The surface this nanobody covers on the phage gp6-like head-tail connector protein is a patch of helix and loop, where hydrophobic side chains lie among charged ones.

The target sequence: MNAIPTDQGMQHLRADDDDRDYVELLLSAAEDSAAQFMNRRFYADPDLLGEAVLDGTAGVDPIVINPSVRAACLLILGSLYSNREDVVVGAGSTELPLGSRSLLTPYRIGMGV

The starting nanobody: QVQLVESGGGSVQAGGSLRLSCAASGSTSGILMLGWFRQAPGKEREGVAALVPSSGRTYYANSVKGRFTVSLDNAKNTVYLQMNSLKPEDTALYYCAAHAAEPPSSGIIIQRFYWGQGTQVTVSA

The predicted pose of the binder on its target:
């Protein structure tokens, strides 16, 4: 499940409600891209983070989504929505919109090896 | 910055009880989750119990449900782990952990886990 509500993605894009399922798919891709860039999983709230930590599914150094990560995901979503036919394969750390990289960089781990 | 100091570890026979304590100090206002983790030799560190101060909810690994209880004393900034009906499988180094946002005055705005140094729990058959 996405940490960002689909309605927030719809509002950000001013998308037609007929696009709801498509926006949900792209939001999932945006969140995955942000998580890959940070090398961290993130969760909607502290209770979900707590559950994932105890399940062993949280990975290394998980976070609760905050305004910076949320804004970055919405920027990525906007890029994906505008470029439907040119969806960037491997939208990981090297292909993110510049504004989103700036918002995510302070949260990135595992870079110093 | 959050500093965590564990205490209460030791050796006990199977079926016994121990109570671990973890005193939190420093910038504690940003704590989103407090918990206990453990690591047995040759194994990965695993979550044992967690408490979310904002909701008051507690969470437990399946292997400890019904035997362990996590609690928080807000006045002392101390989280406890009451461990009952201990088994040899519970033998591990137990870490207190806090997931906290750094305060803005620190110049760091990221979230991270803070870890104590650990306290050993050994359960003999």
């Amino acid at each position: 499940m996405n940490a960002i509500p689909t309605d927030q993605g719809m509002q950000h894009l001013r998308a037609d409600d007929d696009d709801r399922d498509y926006v949900e798919l792209l939001l999932s891709a945006a969140e995955d891209s942000a998580a890959q860039f940070m090398n961290r999983r993130f969760y909607a709230d502290p209770d979900l983070l707590g559950e994932a930590v105890l399940d062993g599914t949280a990975g290394v150094d998980p976070i609760v989504i905050n305004p910076s990560v949320r804004a970055a995901c919405l920027l990525i979503l906007g890029s994906l929505y505008s470029n439907r036919e040119d969806v960037v394969v491997g939208a990981g750390s090297t292909e993110l919109p510049l504004g989103s990289r700036s918002l995510l960089t302070p949260y990135r781990i595992g870079m110093g090896v | 910055q959050v500093q965590l100091v564990e205490s209460g570890g030791g050796s006990v026979q199977a079926g016994g009880s121990l109570r671990l304590s973890c005193a939190a100090s420093g910038s504690t206002s940003g704590i989103l989750m407090l918990g206990w983790f453990r690591q047995a030799p040759g194994k990965e560190r695993e979550g044992v119990a967690a408490l979310v101060p904002s909701s008051g909810r507690t969470y437990y690994a399946n292997s400890v449900k019904g035997r362990f209880t996590v609690s928080l004393d807000n006045a002392k900034n101390t989280v406890y782990l009451q461990m009952n009906s201990l088994k040899p499988e519970d033998t591990a180094l137990y870490y207190c952990a806090a997931h906290a946002a750094e305060p803005p005055s620190s110049g760091i705005i990221i979230q991270r886990f803070y870890w104590g140094q650990g306290t050993q729990v050994t359960v003999s058959a």

Residues are numbered sequentially along each chain, not by an antibody scheme. All structures and binding effects here are evaluated in silico, not measured.

At the start, the binder's CDR2 gathers around the target's helical Asp47. CDR1 meets the target's Pro46, Leu49 and Val64, while CDR3 reaches its Arg40, the loop from Pro62 to Val64, and Pro106 and Tyr107. Each design edits the template, the best binder so far, and is compared with it.

Problem: What happens with S55R+Y59R, both in CDR2?

Solution: The design ranks worse. The binder's Arg55 trades serine's hydrogen bond to the target's Asp47 for salt bridges with Asp45 and Asp47. But where the binder's Tyr59 hydrogen-bonds to Asp47 and lies against Glu51 and Leu54, Arg59 touches only Glu51. The added charge pairing may not repay the lost fit of the ring.

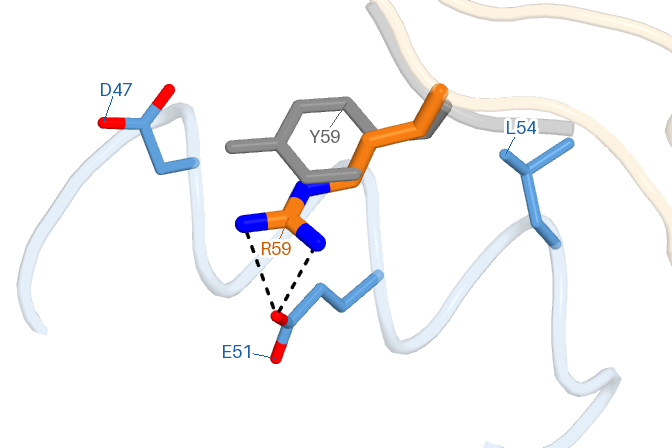
Y59R beside the target's Asp47, Glu51 and Leu54, with the old side chain gray, the new one orange and target residues blue. These views use one predicted model apiece and draw its polar contacts as dashes; the description keeps to bonds found in a majority of the models.

Problem: How does V52I+S55I+F113L fare?

Solution: It underperforms badly in silico. No reliable binding arrangement emerges, so there are no new contacts to read. Isoleucine cannot make the hydrogen bond from the binder's Ser55 to the target's Asp47, and leucine removes the ring that rests on the target's Pro62. Either could contribute.

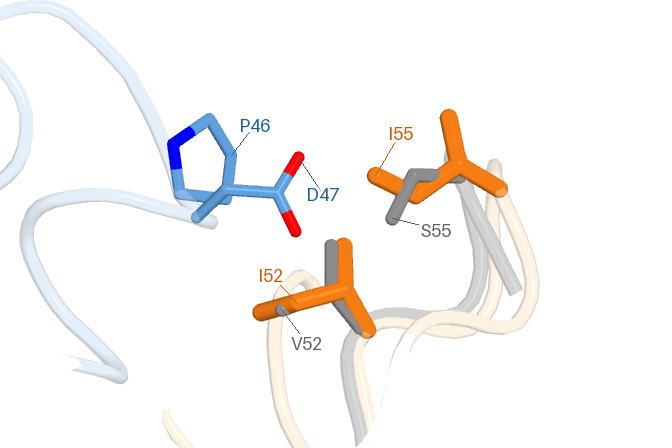
V52I and S55I near the target's Pro46 and Asp47, with the variant laid onto the earlier pose.

Problem: What about M33Y+Y59N+H99I, with an edit in each CDR?

Solution: The combination is computed to be unfavorable. The binder's Tyr33 keeps methionine's contact with the target's Leu49 and adds Gly50. However, its Asn59 retains only Leu54, losing Asp47 and Glu51, and its Ile99 keeps Leu49 but lets go of Ile63. Those losses plausibly outweigh the gains.

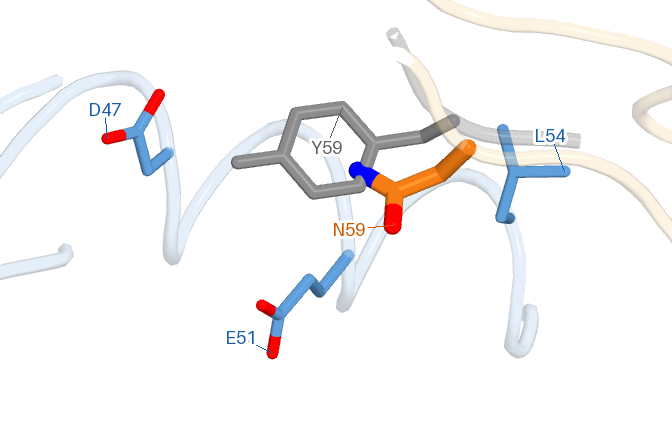
Y59N with the target's Asp47, Glu51 and Leu54.

Problem: What does F113R do on its own in CDR3?

Solution: It is predicted to weaken binding greatly. Like phenylalanine, the binder's Arg113 touches the target's Pro62, and it also reaches Asp61, though without a salt bridge. A flat ring may suit the proline better in this template, but the contacts alone do not explain so large a drop.

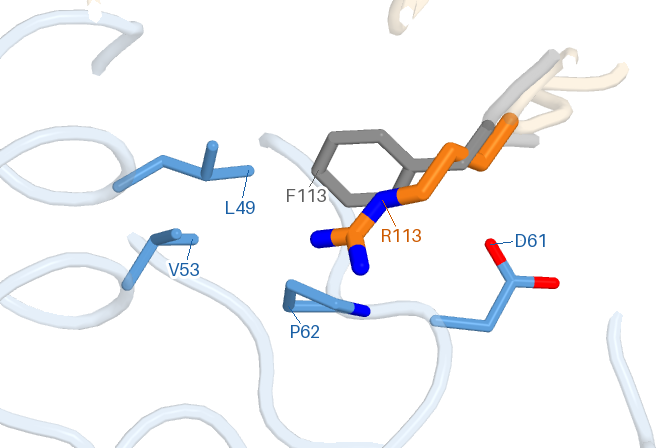
F113R among the target's Leu49, Val53, Asp61 and Pro62.

Problem: How does Y59H+F113Y, which exchanges rings for other rings, compare?

Solution: It outperforms the template in silico and replaces it. The binder's His59 preserves tyrosine's hydrogen bond to the target's Asp47, along with the contacts to Glu51 and Leu54. Its Tyr113 stays against the target's Pro62, adds Asp61 and hydrogen-bonds to the Pro62 backbone. Gaining a polar bond while keeping both rings is a plausible benefit, though neither edit can be credited alone.

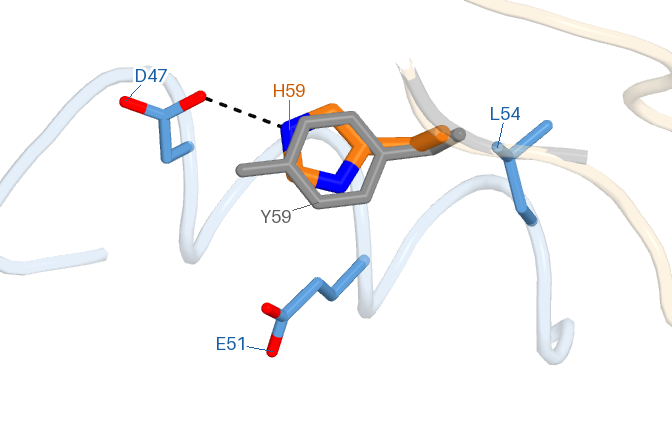
Y59H alongside the target's Asp47, Glu51 and Leu54.

Problem: What follows from L32Y+H59Y?

Solution: This design ranks far worse. The nanobody adopts a different pose, with its CDR1 residue 32 leaving the target's Val64 for Gly59 and Val60. Its Tyr59 loses Asp47 and lies along the target's Leu49, Gly50, Val53 and Leu54. Since tyrosine at 59 reaches Asp47 in the starting design, the bulkier residue 32 is the likelier cause.

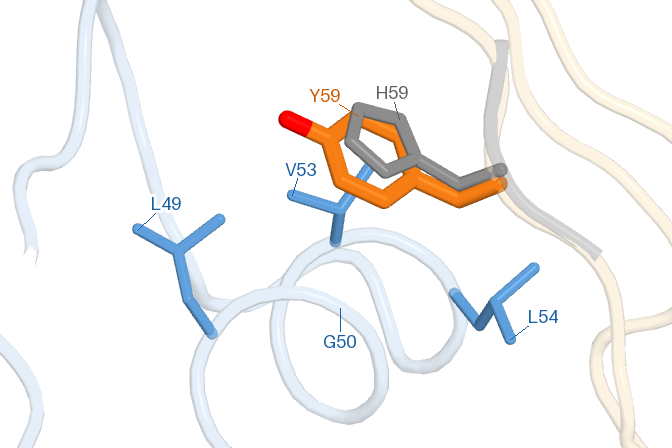
H59Y with the target's Leu49, Gly50, Val53 and Leu54, the old binder laid onto the new pose.

Problem: What is the effect of L32R+V52W+S55D?

Solution: The edits are computed to be strongly unfavorable. The pose shifts, and the binder's Arg32 forms a salt bridge with the target's Asp61 but sits near the like-charged Arg40. Its Trp52 meets Leu49 instead of Pro46 and Asp47. Its Asp55 finds no stable partner, perhaps repelled by Asp47, and its His59 also loses the hydrogen bond to that residue.

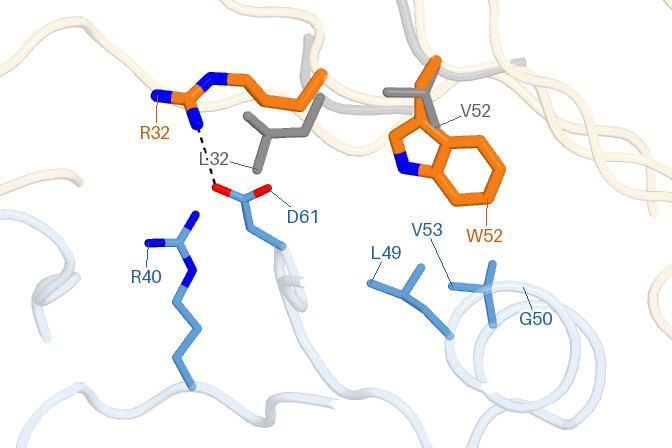
V52W and L32R with the target's Arg40, Leu49, Gly50, Val53 and Asp61, the old binder laid onto the new pose.

Problem: Where does M33W+H59R land?

Solution: It ranks far below the template, and its placement on the target is uncertain. Tryptophan is much bulkier than the binder's Met33, which lies against the target's Leu49. Arginine may also be a poor substitute for the binder's His59 ring beside Asp47. The two effects cannot be separated.

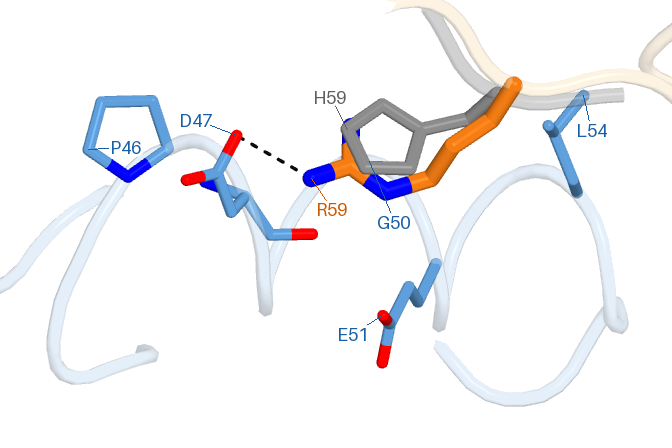
H59R near the target's Pro46, Asp47, Gly50, Glu51 and Leu54.

Problem: And H59Y+Y113L?

Solution: Predicted binding weakens sharply, with no dependable pose. Tyrosine at binder position 59 simply restores the starting residue, so suspicion falls on Leu113, whose side chain has neither a ring to set against the target's Pro62 nor a hydroxyl to bond with its backbone.

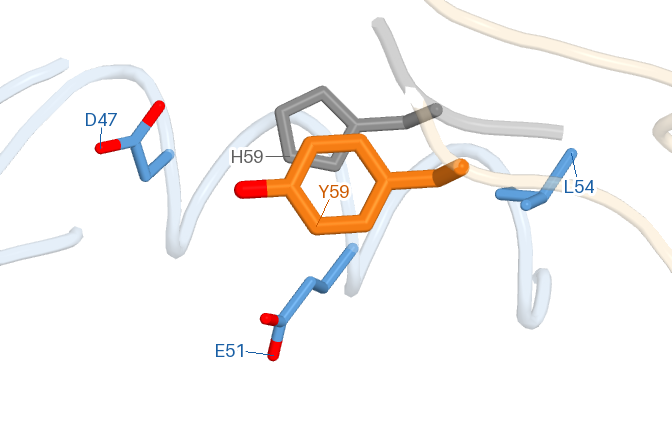
H59Y next to the target's Asp47, Glu51 and Leu54.

Problem: How does CDR2 respond to A50V+S55N+R57Y?

Solution: The design heavily underperforms in silico. The binder's Val50 fits against the target's Gly50 and Leu54, where alanine only grazes Leu54. Its Asn55 keeps the hydrogen bond to Asp47 and its Tyr57 still touches that residue, though its His59 no longer nestles against it. Losing arginine's positive charge beside Asp47 may matter, but the contacts change little for such a fall.

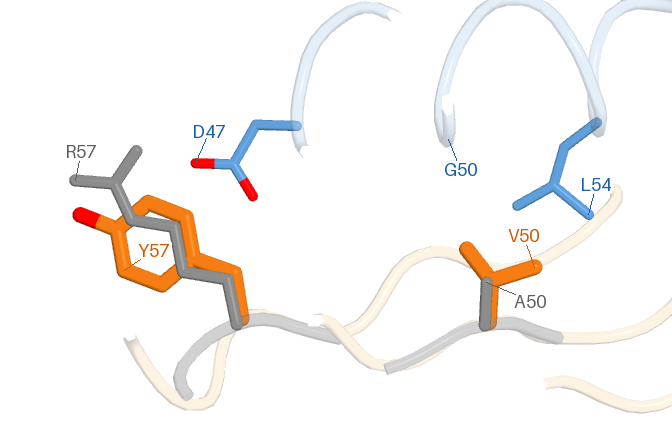
A50V and R57Y with the target's Asp47, Gly50 and Leu54.

Problem: What comes of L32Y+I108R+Y113S?

Solution: It ranks much worse. The binder's Tyr32 keeps the target's Val64 and adds Pro46, and its Arg108 touches Pro106 as isoleucine does. Its Ser113 hydrogen-bonds to Asp61 but gives up Pro62. The binder's His99 and Gln111 also lose their packing against Ile63 and Val64, suggesting a looser hold on this target loop.

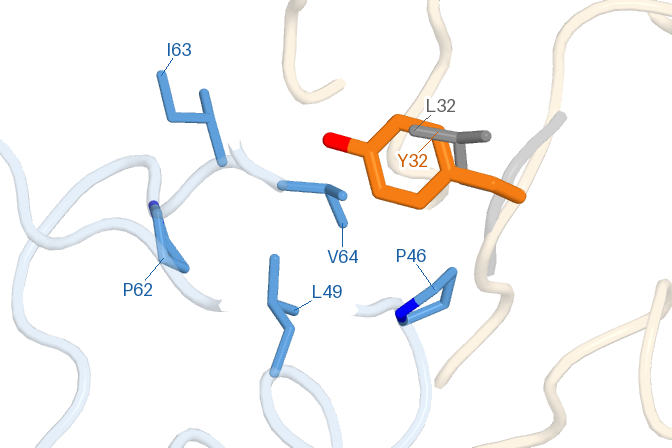
L32Y amid the target's Pro46, Leu49, Pro62, Ile63 and Val64.

Problem: What does the single CDR3 edit P104R do?

Solution: It is computed to be favorable and joins the template. Neither proline nor arginine makes lasting contact with the target. Elsewhere, the binder's Ile108 gains the target's Tyr107, while its Leu32 loses Val64. Removing a rigid proline may let CDR3 settle differently, but no direct contact explains the gain.

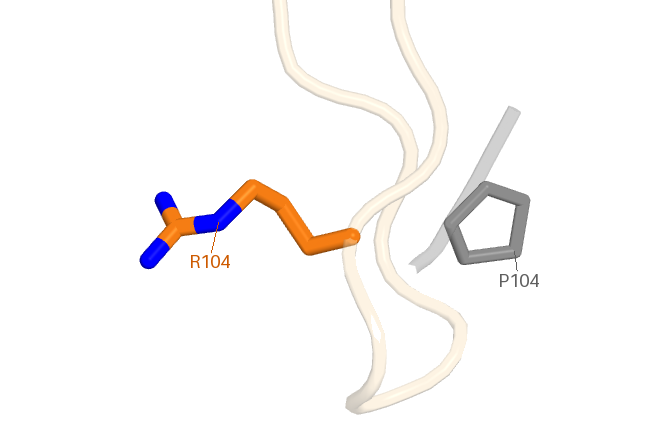
P104R, with no target residue close enough to be drawn.

Problem: How does A101L+S105P+Y113K, all in CDR3, turn out?

Solution: The design ranks better and becomes the template. None of the new side chains holds a stable target contact, so Tyr113's interactions with the target's Asp61 and Pro62 disappear. The binder's Arg57 also loses its salt bridge to Asp47, its His59 loses Leu54 and its His99 loses Ile63. Meanwhile its Leu32 gains Pro46 and Val64, and its Met33 gains Gly50. A reshaped CDR3 may seat CDR1 more snugly; in any case, a ring at binder position 113 is dispensable here.

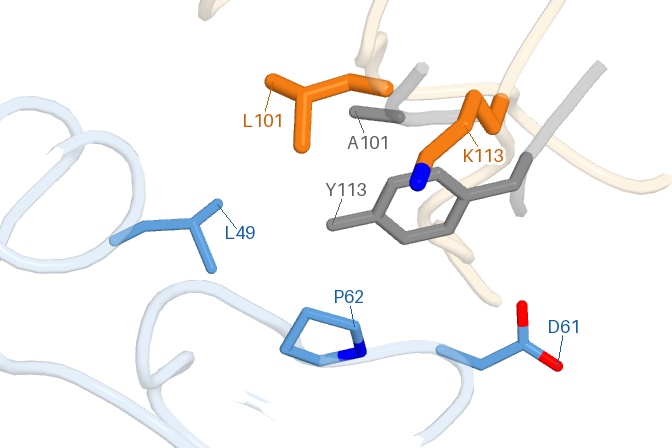
Y113K and A101L with the target's Leu49, Asp61 and Pro62.

Problem: What about S55G+H99D+I108V?

Solution: These edits are predicted to weaken binding substantially. The binder's Val108 preserves isoleucine's contacts with the target's Pro106 and Tyr107. But its Gly55 loses the hydrogen bond to Asp47, and its Asp99 abandons Leu49, a hydrophobic partner ill suited to a carboxylate. Its Leu32 and Gln111 also stop packing against Val64. A regained salt bridge from its Arg57 to Asp47 apparently cannot compensate.

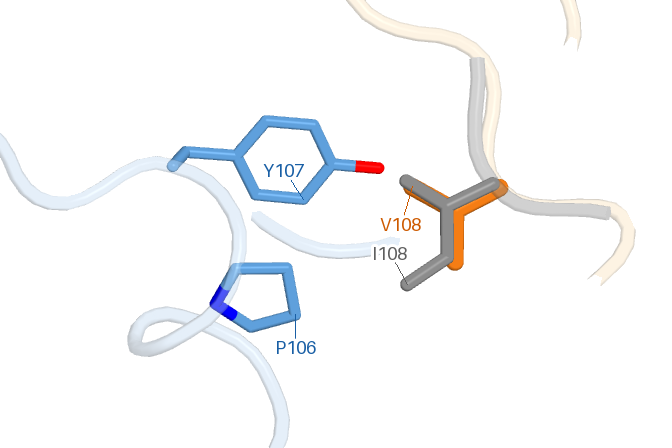
I108V against the target's Pro106 and Tyr107.

Problem: How does H59K perform alone?

Solution: It ranks far worse, and no trustworthy pose is found. The binder's His59 hydrogen-bonds to the target's Asp47 and rests against Glu51. Lysine complements those acids in charge, so the result suggests that this site rewards a ring with a well-placed polar group more than a flexible cation.

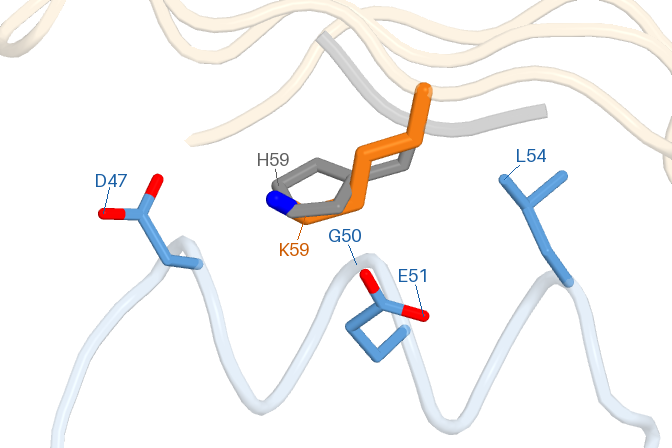
H59K near the target's Asp47, Gly50, Glu51 and Leu54.

Problem: What does V52I do by itself?

Solution: It is computed to be about neutral, and the template stays. The binder's Ile52 touches the target's Pro46 and Asp47 just as valine does, although its Met33 loses Leu49 and Gly50. The extra carbon seems tolerated, which points to the other edits in V52I+S55I+F113L as that design's likelier liabilities.

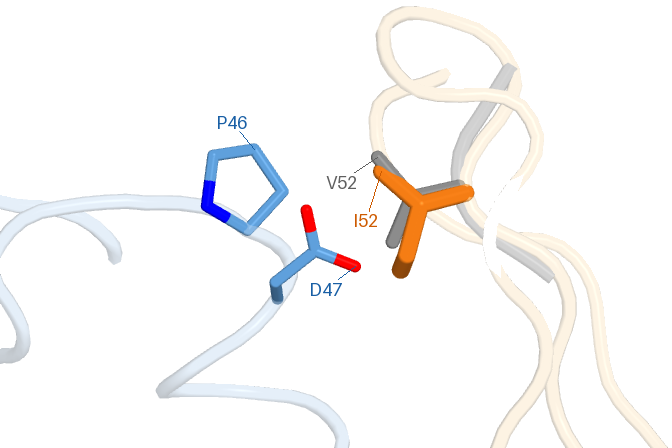
V52I beside the target's Pro46 and Asp47.

Problem: What is the effect of L32T in CDR1?

Solution: It underperforms by a wide margin in silico. The binder's Leu32 spans the target's Pro46 and Val64, whereas the shorter, more polar threonine only brushes Pro46. The pose shifts, and the binder's Met33, His99 and Gln111 lose packing against Gly50, Leu49 and Val64, respectively. Leucine probably helps seat the surrounding interface.

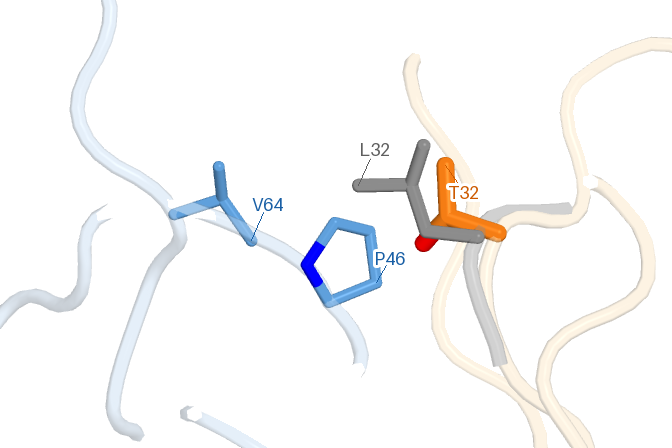
L32T with the target's Pro46 and Val64.

The best design overall carries Y59H+A101L+P104R+S105P+Y113K. It ranks far better than the start, with a confidently predicted interface.

Its sequence: QVQLVESGGGSVQAGGSLRLSCAASGSTSGILMLGWFRQAPGKEREGVAALVPSSGRTHYANSVKGRFTVSLDNAKNTVYLQMNSLKPEDTALYYCAAHALEPRPSGIIIQRKYWGQGTQVTVSA

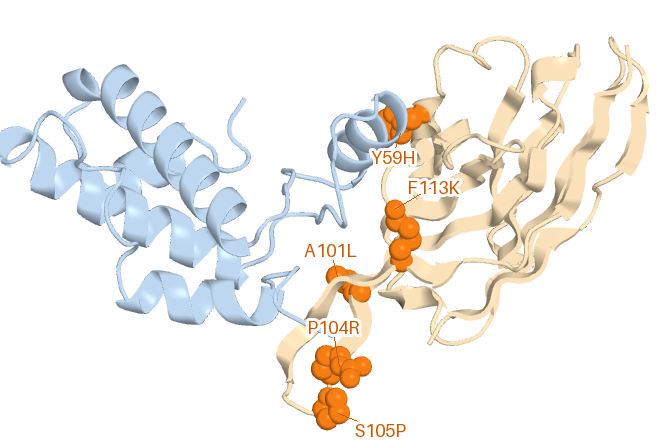
The final complex, with the target pale blue, the binder pale orange and side chains that differ from the start as orange spheres.

Against this target, the predictions favor a binder that surrounds Asp47 with hydrogen-bond donors and covers the hydrophobic surface beside it. On the binder, that means serine at 55 and a polar ring at 59, histidine in the best design, with Arg57 alongside and valine or isoleucine at 52. Leucine at 32 suits the target's Pro46 and Val64. The binder's Met33 and His99 cover Leu49, its Phe37 meets Val53, its Ile108 lies against Pro106 and Tyr107, and its Gln111 hydrogen-bonds to the Val64 backbone.

The predictions disfavor threonine at binder position 32 and lysine at 59. Designs with tyrosine or arginine at 32, arginine at 59, or aspartate at 55 or 99 also rank poorly, though always alongside other edits. Position 113 appears to depend on the rest of CDR3, where even residues that do not touch the target can improve predicted binding.